# Substitutions in a nanobody against a Fis family regulator

The target is a Fis family transcriptional regulator from Rheinheimera.

Target sequence: MKLTKTCRKIDGYIQKAVAVVEEQAKAEIEGFVSLSYTASFNHFPASLRVICLFTDDNALATAKTSGAEQLLQKWVHKQMFKVGFVLKDARNNVILQSVTDTAGTTTLN

Starting nanobody (both chains are numbered sequentially, without an antibody numbering scheme): QVQLVESGGGLVQAGGSLRLSCAASGFSVSTYYNAWYRQAPGKEREWVAAISRGDGTTKYADSVKGRFTISRDNAKNTVYLQMNSLKPEDTAVYYCYVISLGRYWGQGTQVTVSA

Every structure and effect described here comes from comparing computed models of the complex, and none has been measured.

## Mutant 1

Problem: What do T57->V in CDR2 and L101->G and Y104->W in CDR3 do to the starting nanobody?

Solution: Predicted affinity falls sharply, and no reliable binding arrangement emerges. Originally, binder L101 nestles among target L3, D11, Y37 and F41 and forms backbone hydrogen bonds with target Y37 and A39. Binder Y104 touches target L108, while T57 only grazes target K26. Losing the leucine side chain is a plausible cause, but the three substitutions cannot be separated.

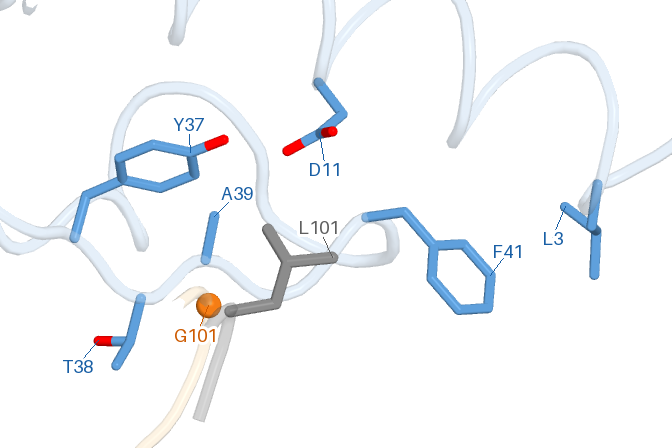
L101->G beside target L3, D11, Y37 and F41, with the old side chain gray, the new one orange and target residues blue. Dashes in these pictures mark polar contacts in a single prediction; a bond that most other predictions lack is treated as absent in the text.

## Mutant 2

Problem: How does the starting design respond to L101->S, G102->R and R103->Q in CDR3?

Solution: The set is predicted to be very harmful, again leaving no trustworthy complex. Serine offers little nonpolar surface in place of L101, arginine adds bulk where G102 brushes target T38, and glutamine may not reproduce the hydrogen bond from R103 to target Q97. Any of these could contribute.

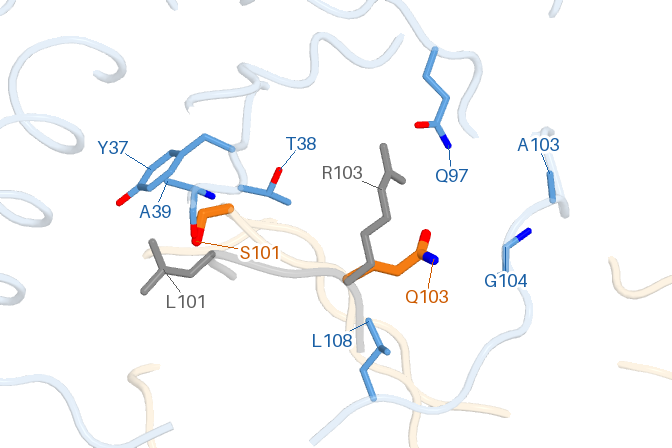
L101->S and R103->Q laid onto the earlier pose, near target Y37, A39 and Q97.

## Mutant 3

Problem: What follows from R53->F in CDR2?

Solution: Predicted affinity increases. Arginine's salt bridge with target E22 gives way to a ring lying against target Q15, V18, A19, E22 and Y37, plus a backbone hydrogen bond to target S34. The broad contact probably outweighs both the lost charge pair and a new approach of binder D55 to the similarly charged target E22. This mutant becomes the incumbent, the best design so far.

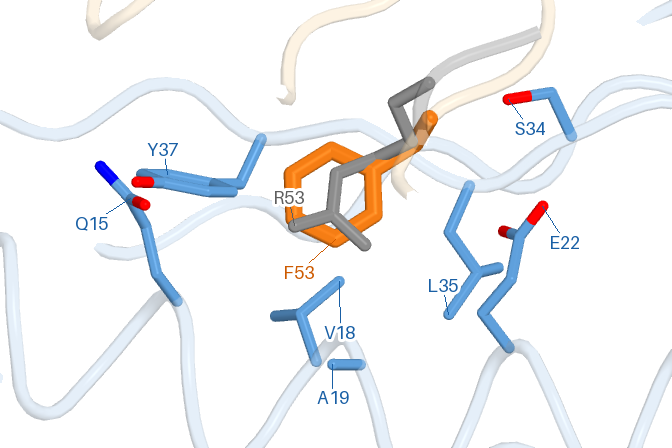
R53->F among target Q15, V18, A19, E22 and Y37.

## Mutant 4

Problem: What is the effect of S100->M in the incumbent's CDR3?

Solution: It is predicted to diminish binding. Serine skims target M1 and Y37, whereas methionine finds no lasting partner. Binder W105 gains contact with target T106, but binder V2 leaves target M1. In this setting the longer chain seems to add nothing useful, and S100 stays.

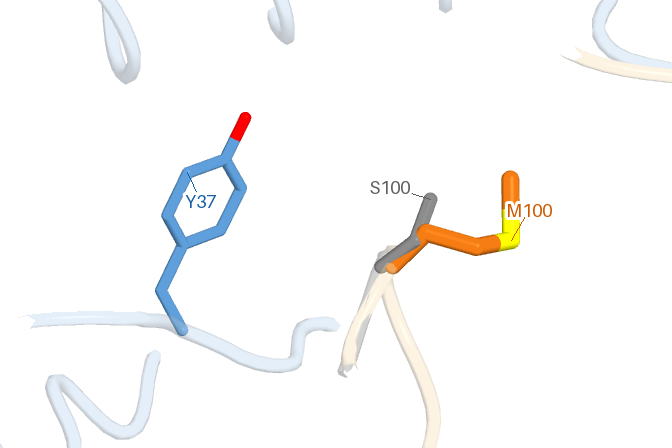
S100->M beside target Y37.

## Mutant 5

Problem: How does F53->N in CDR2 compare with the incumbent?

Solution: Predicted affinity decreases steeply. Asparagine hydrogen-bonds to the backbone of target L35 but gives up the ring's contacts along the target helix from Q15 to E22. A small polar group apparently cannot replace that coverage, so F53 is retained.

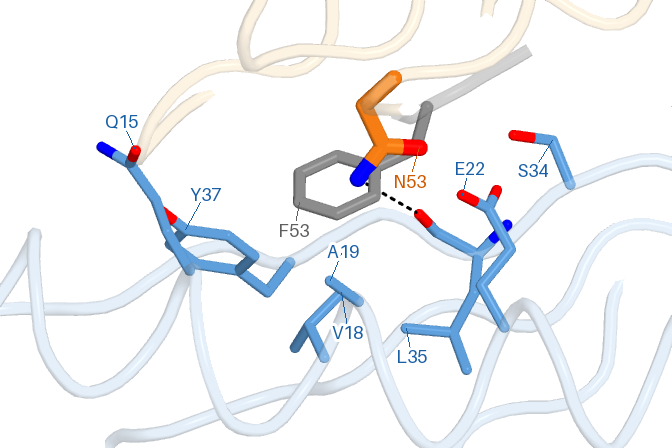
F53->N near target V18, A19, E22 and L35.

## Mutant 6

Problem: What happens with Y104->S, toward the end of CDR3?

Solution: Predicted affinity falls. Tyrosine rests against target M1 in the incumbent, while serine holds no consistent contact. The nanobody also repositions: binder T31 and Y32 gain contacts with target Y37 and T38, but framework Y37 and W47 lose hold of target V99. The tyrosine may help maintain the binder's orientation, and it stays.

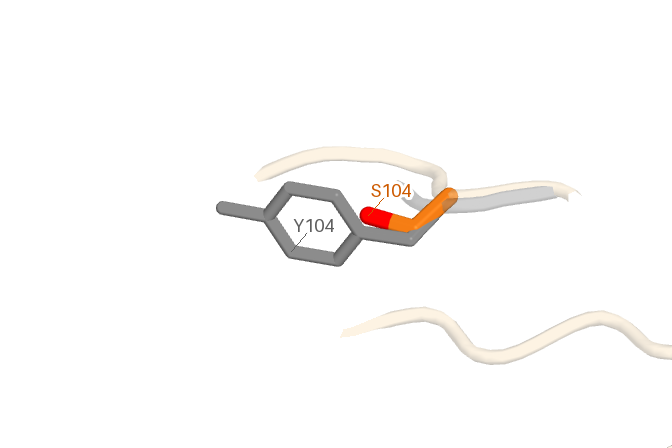
Y104->S with the old binder laid onto the new pose and no target residue close enough to draw.

## Mutant 7

Problem: What results from combining Y32->A in CDR1 with F53->R and D55->S in CDR2?

Solution: Together they are predicted to boost binding. Alanine gives up tyrosine's hydrogen bonds to target D11 and Q15 and its contact with target Y37, merely brushing target S36. Arginine restores the salt bridge to target E22 and leans on S36. Serine replaces aspartate's salt bridge to target K26 with a hydrogen bond and removes a negative charge near E22.

Relieving that repulsion may help, though no substitution can take the credit alone. All three enter the new incumbent.

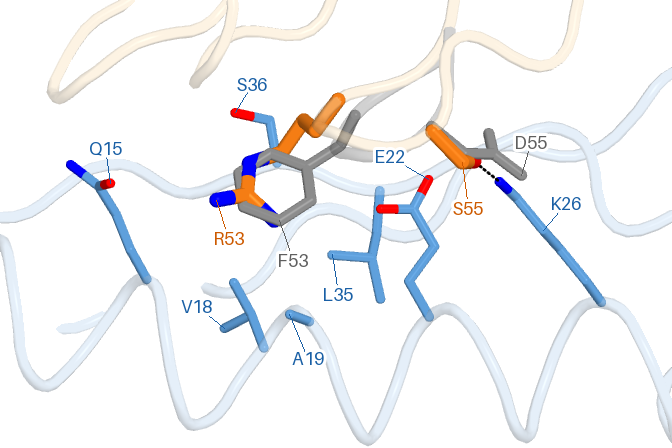
F53->R and D55->S near target E22, K26 and S36.

## Mutant 8

Problem: What does I99->T in CDR3 do?

Solution: This substitution is predicted to be severely harmful, and the model cannot place the binder with confidence. Isoleucine sits against target S36 and I51 and makes a backbone hydrogen bond to S36. Threonine is also branched but is shorter and polar, so it probably fills this spot poorly. I99 remains.

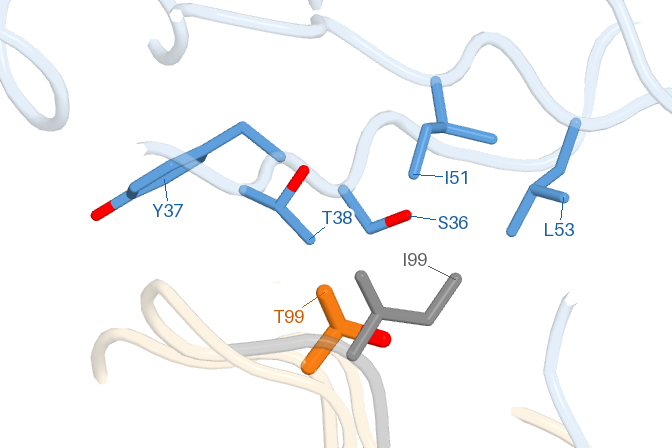
I99->T beside target S36, Y37 and I51.

## Mutant 9

Problem: How does the incumbent fare with Y104->P in CDR3?

Solution: Predicted affinity drops greatly, with no dependable docking. Y104 has no persistent target partner in this incumbent, so lost contacts do not explain the result. Proline restricts the backbone and removes its amide hydrogen, which could distort CDR3. The substitution is discarded.

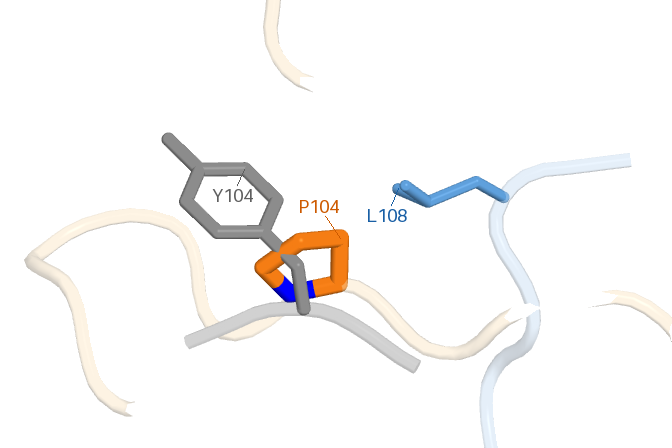
Y104->P laid onto the earlier pose, near target L108.

## Mutant 10

Problem: What comes of G26->I in CDR1?

Solution: It is predicted to diminish binding. Glycine only grazes target M1, whereas isoleucine presses against it and forms a backbone hydrogen bond. These gains do not account for the decline. Perhaps the loop needs glycine's conformational freedom, and the incumbent keeps G26.

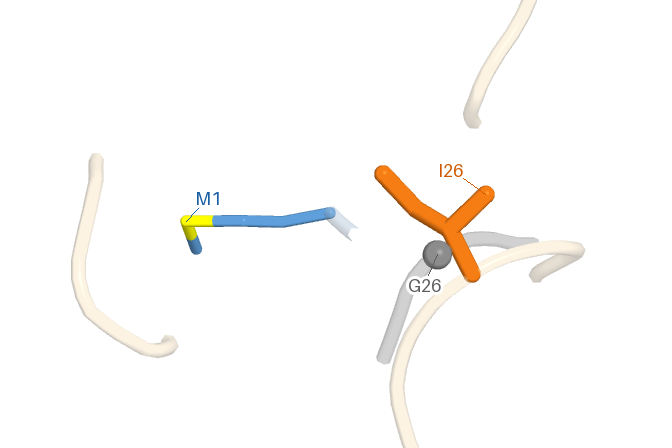
G26->I beside target M1.

## Mutant 11

Problem: What is the consequence of I99->V in CDR3?

Solution: Predicted affinity decreases sharply. Valine touches target S36 and Y37 but loses the contact with target I51 and the backbone hydrogen bond to S36. Binder R53 also leaves S36, and binder R103 loses its bond to target Q97. Together with the threonine result, this suggests that nonpolar character is not enough and that isoleucine's extra carbon matters. I99 stays.

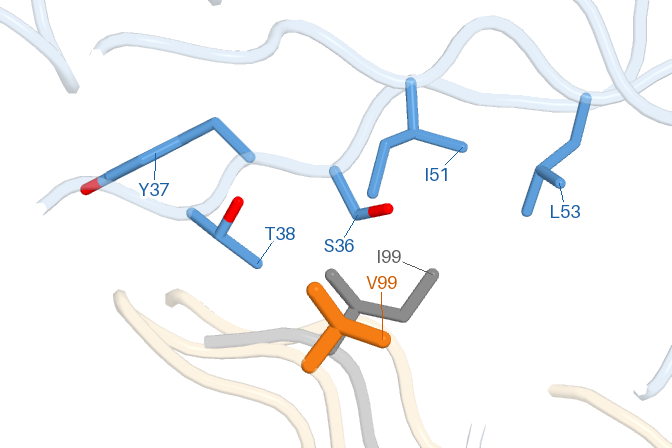
I99->V near target S36, Y37 and I51.

## Mutant 12

Problem: How does G102->N in CDR3 affect the design?

Solution: It is predicted to be harmless, though no improvement. Glycine lightly touches target Y37 and T38, and asparagine is just as loosely associated with target M1 and T38. The position seems to have room for a modest polar side chain. The incumbent stands.

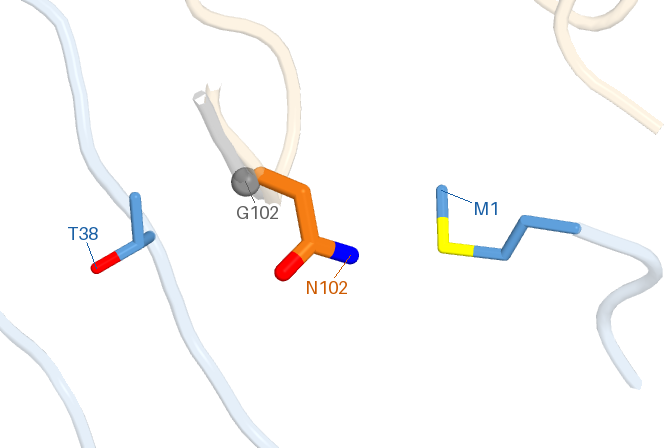
G102->N near target M1 and T38.

## Mutant 13

Problem: What does T31->S in CDR1 bring?

Solution: Predicted affinity is essentially unchanged. Threonine rests on target Q15, while serine, lacking the methyl group, engages that residue through a backbone hydrogen bond. The exchange appears about even, and T31 is kept.

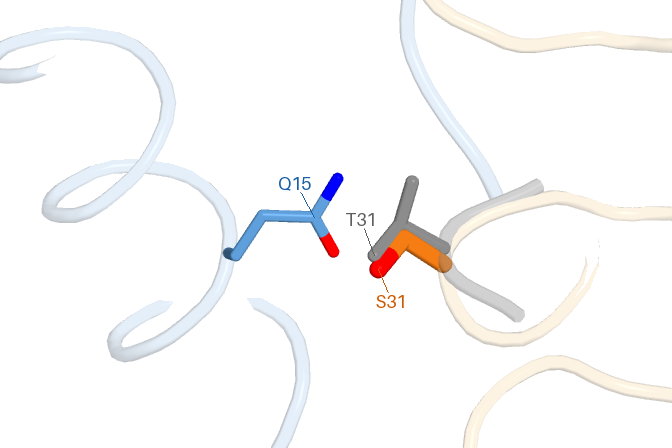
T31->S beside target Q15.

## Mutant 14

Problem: What is the outcome of R53->K in CDR2?

Solution: Predicted affinity falls a long way. Lysine keeps the salt bridge to target E22 but trades contact with target S36 for contact with L35, including a hydrogen bond to its backbone. Positive charge alone is evidently insufficient. Arginine's flat guanidinium group, like phenylalanine's ring earlier, may cover this surface better than a narrow amine. R53 remains.

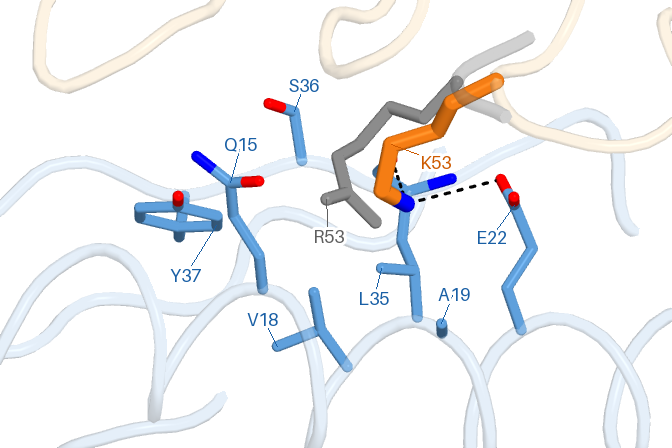
R53->K near target E22, L35 and S36.

## Mutant 15

Problem: What happens when Y33->E in CDR1 accompanies I99->V and G102->Y in CDR3?

Solution: The combination is predicted to diminish binding greatly and yields no credible complex. Binder Y33 normally lies against target S34 and L53, where a charged glutamate would probably fit poorly, and tyrosine adds bulk near target T38. However, I99->V is already very unfavorable alone, so the other two cannot be judged. None is adopted.

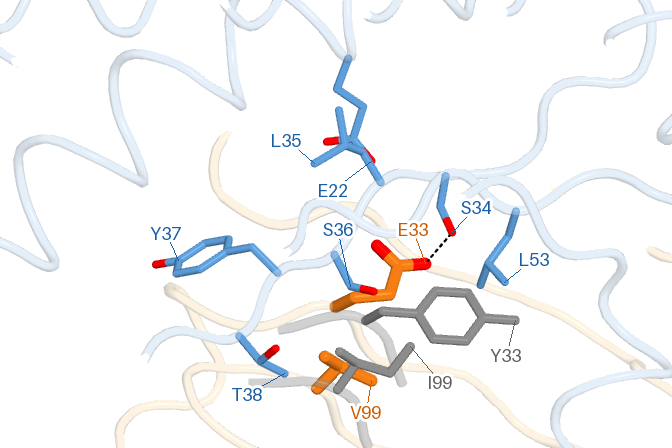
Y33->E and I99->V near target S34, S36 and L53.

## Mutant 16

Problem: What does S100->M in CDR3 do now that the incumbent carries A32, R53 and S55?

Solution: This time it is predicted to be helpful. Serine only skims target S36 and Y37, but methionine settles against Y37, and binder Y97 gains contact with target T105. A flexible, nonpolar chain suits an aromatic partner.

The contrast with mutant 4 shows that context matters. Binder Y32 then lay against target Y37, so its replacement by alanine may have opened room, although this is not tested separately. M100 joins the incumbent.

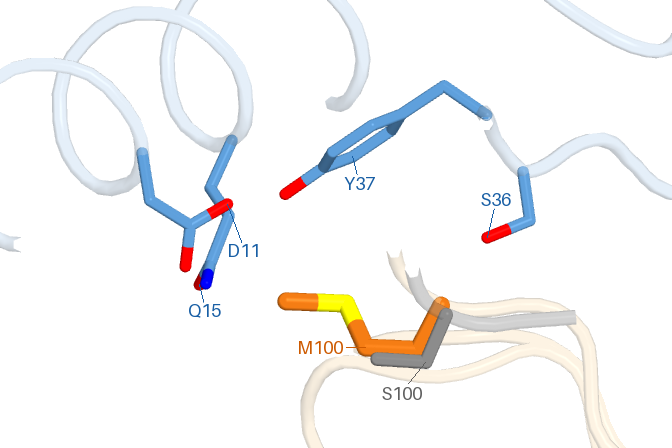
S100->M near target D11, Q15, S36 and Y37.

## Mutant 17

Problem: How does K59->L in CDR2 turn out?

Solution: Predicted affinity decreases greatly. Leucine keeps lysine's contact with target V33 and adds target T55 and V99, while binder W47 reaches target T100. Elsewhere, binder Y37 loses target T102, binder T57 loses target K26, and binder M100 loses target Y37. The local gain may come at the expense of the wider fit, so K59 stays.

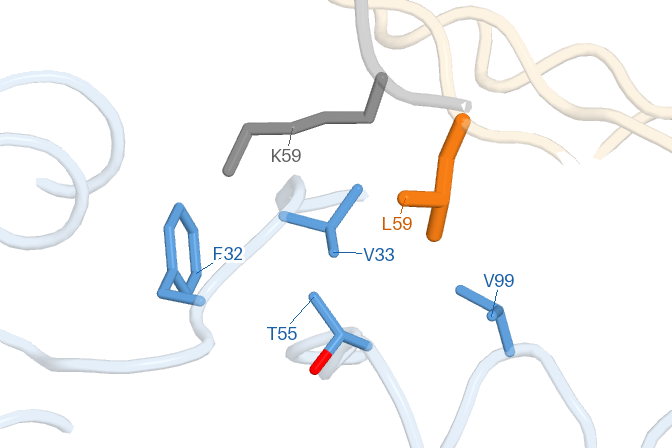
K59->L among target F32, V33, T55 and V99.

## Mutant 18

Problem: What follows from R53->L in CDR2?

Solution: It is predicted to be strongly harmful. Leucine touches target L35 and S36 but cannot form the salt bridge to E22. The nanobody moves, making new hydrogen bonds through binder S30 and T31 while losing those contacts that join binder V2 to target M1 and binder Y37 to target V99. Leucine seems to offer neither arginine's reach and charge nor phenylalanine's broad face. The incumbent is unchanged.

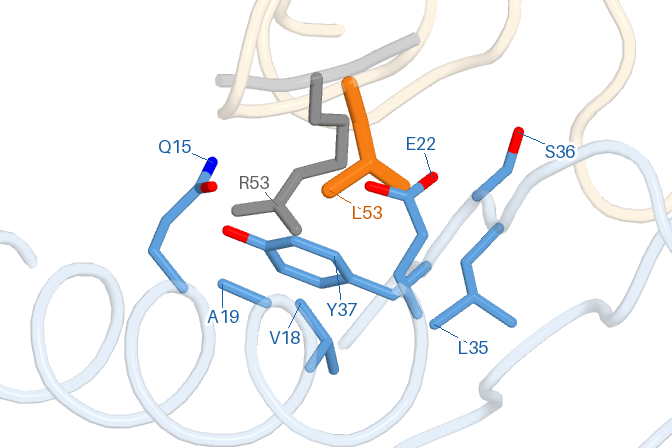
R53->L near target E22, L35 and S36.

## What this target wants from a binder

The best design overall is mutant 16. It differs from the start by Y32->A, D55->S and S100->M, with position 53 back at arginine. Its modelled interface is confident, and its predicted affinity is far higher than the starting nanobody's.

Final sequence: QVQLVESGGGLVQAGGSLRLSCAASGFSVSTAYNAWYRQAPGKEREWVAAISRGSGTTKYADSVKGRFTISRDNAKNTVYLQMNSLKPEDTAVYYCYVIMLGRYWGQGTQVTVSA

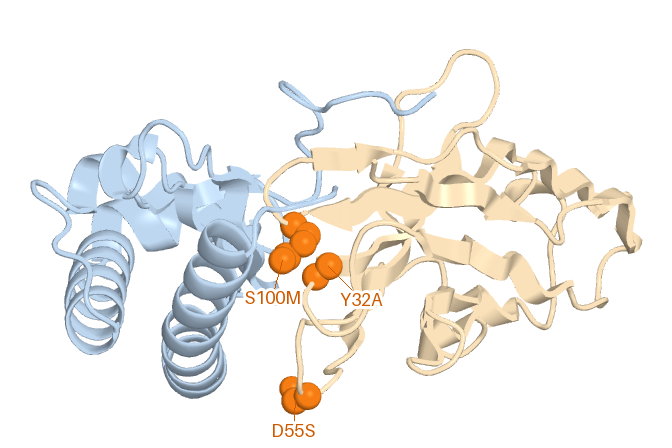
The whole final complex, with the target pale blue, the binder pale orange and side chains that differ from the start as orange spheres.

The predictions favor a nonpolar CDR3 stretch along the target strand around S36 and Y37. Binder I99 reaches target I51, M100 rests on target Y37, and L101 sits among target M1, L3, Y37 and F41. The support is strongest for isoleucine at 99, where both shorter replacements fare badly. Methionine helps only in the later background, and L101 is changed only alongside other residues.

In CDR2, the models favor a large, flat-ended side chain at 53, finally arginine paired with target E22. It works best alongside A32 and a neutral S55, which hydrogen-bonds to target E23 and K26. Binder Y33 against target S34 and L53, R103 bonded to target Q97, and framework Y37 and W47 at target V99 also support the modelled interface.

Serine at 31 and asparagine at 102 appear tolerated. The predictions argue against asparagine, lysine or leucine at 53, valine or threonine at 99, serine or proline at 104, isoleucine at 26 and leucine at 59. Those last two add local contacts yet lower predicted affinity, so a substitution is best judged by the fit of the whole interface.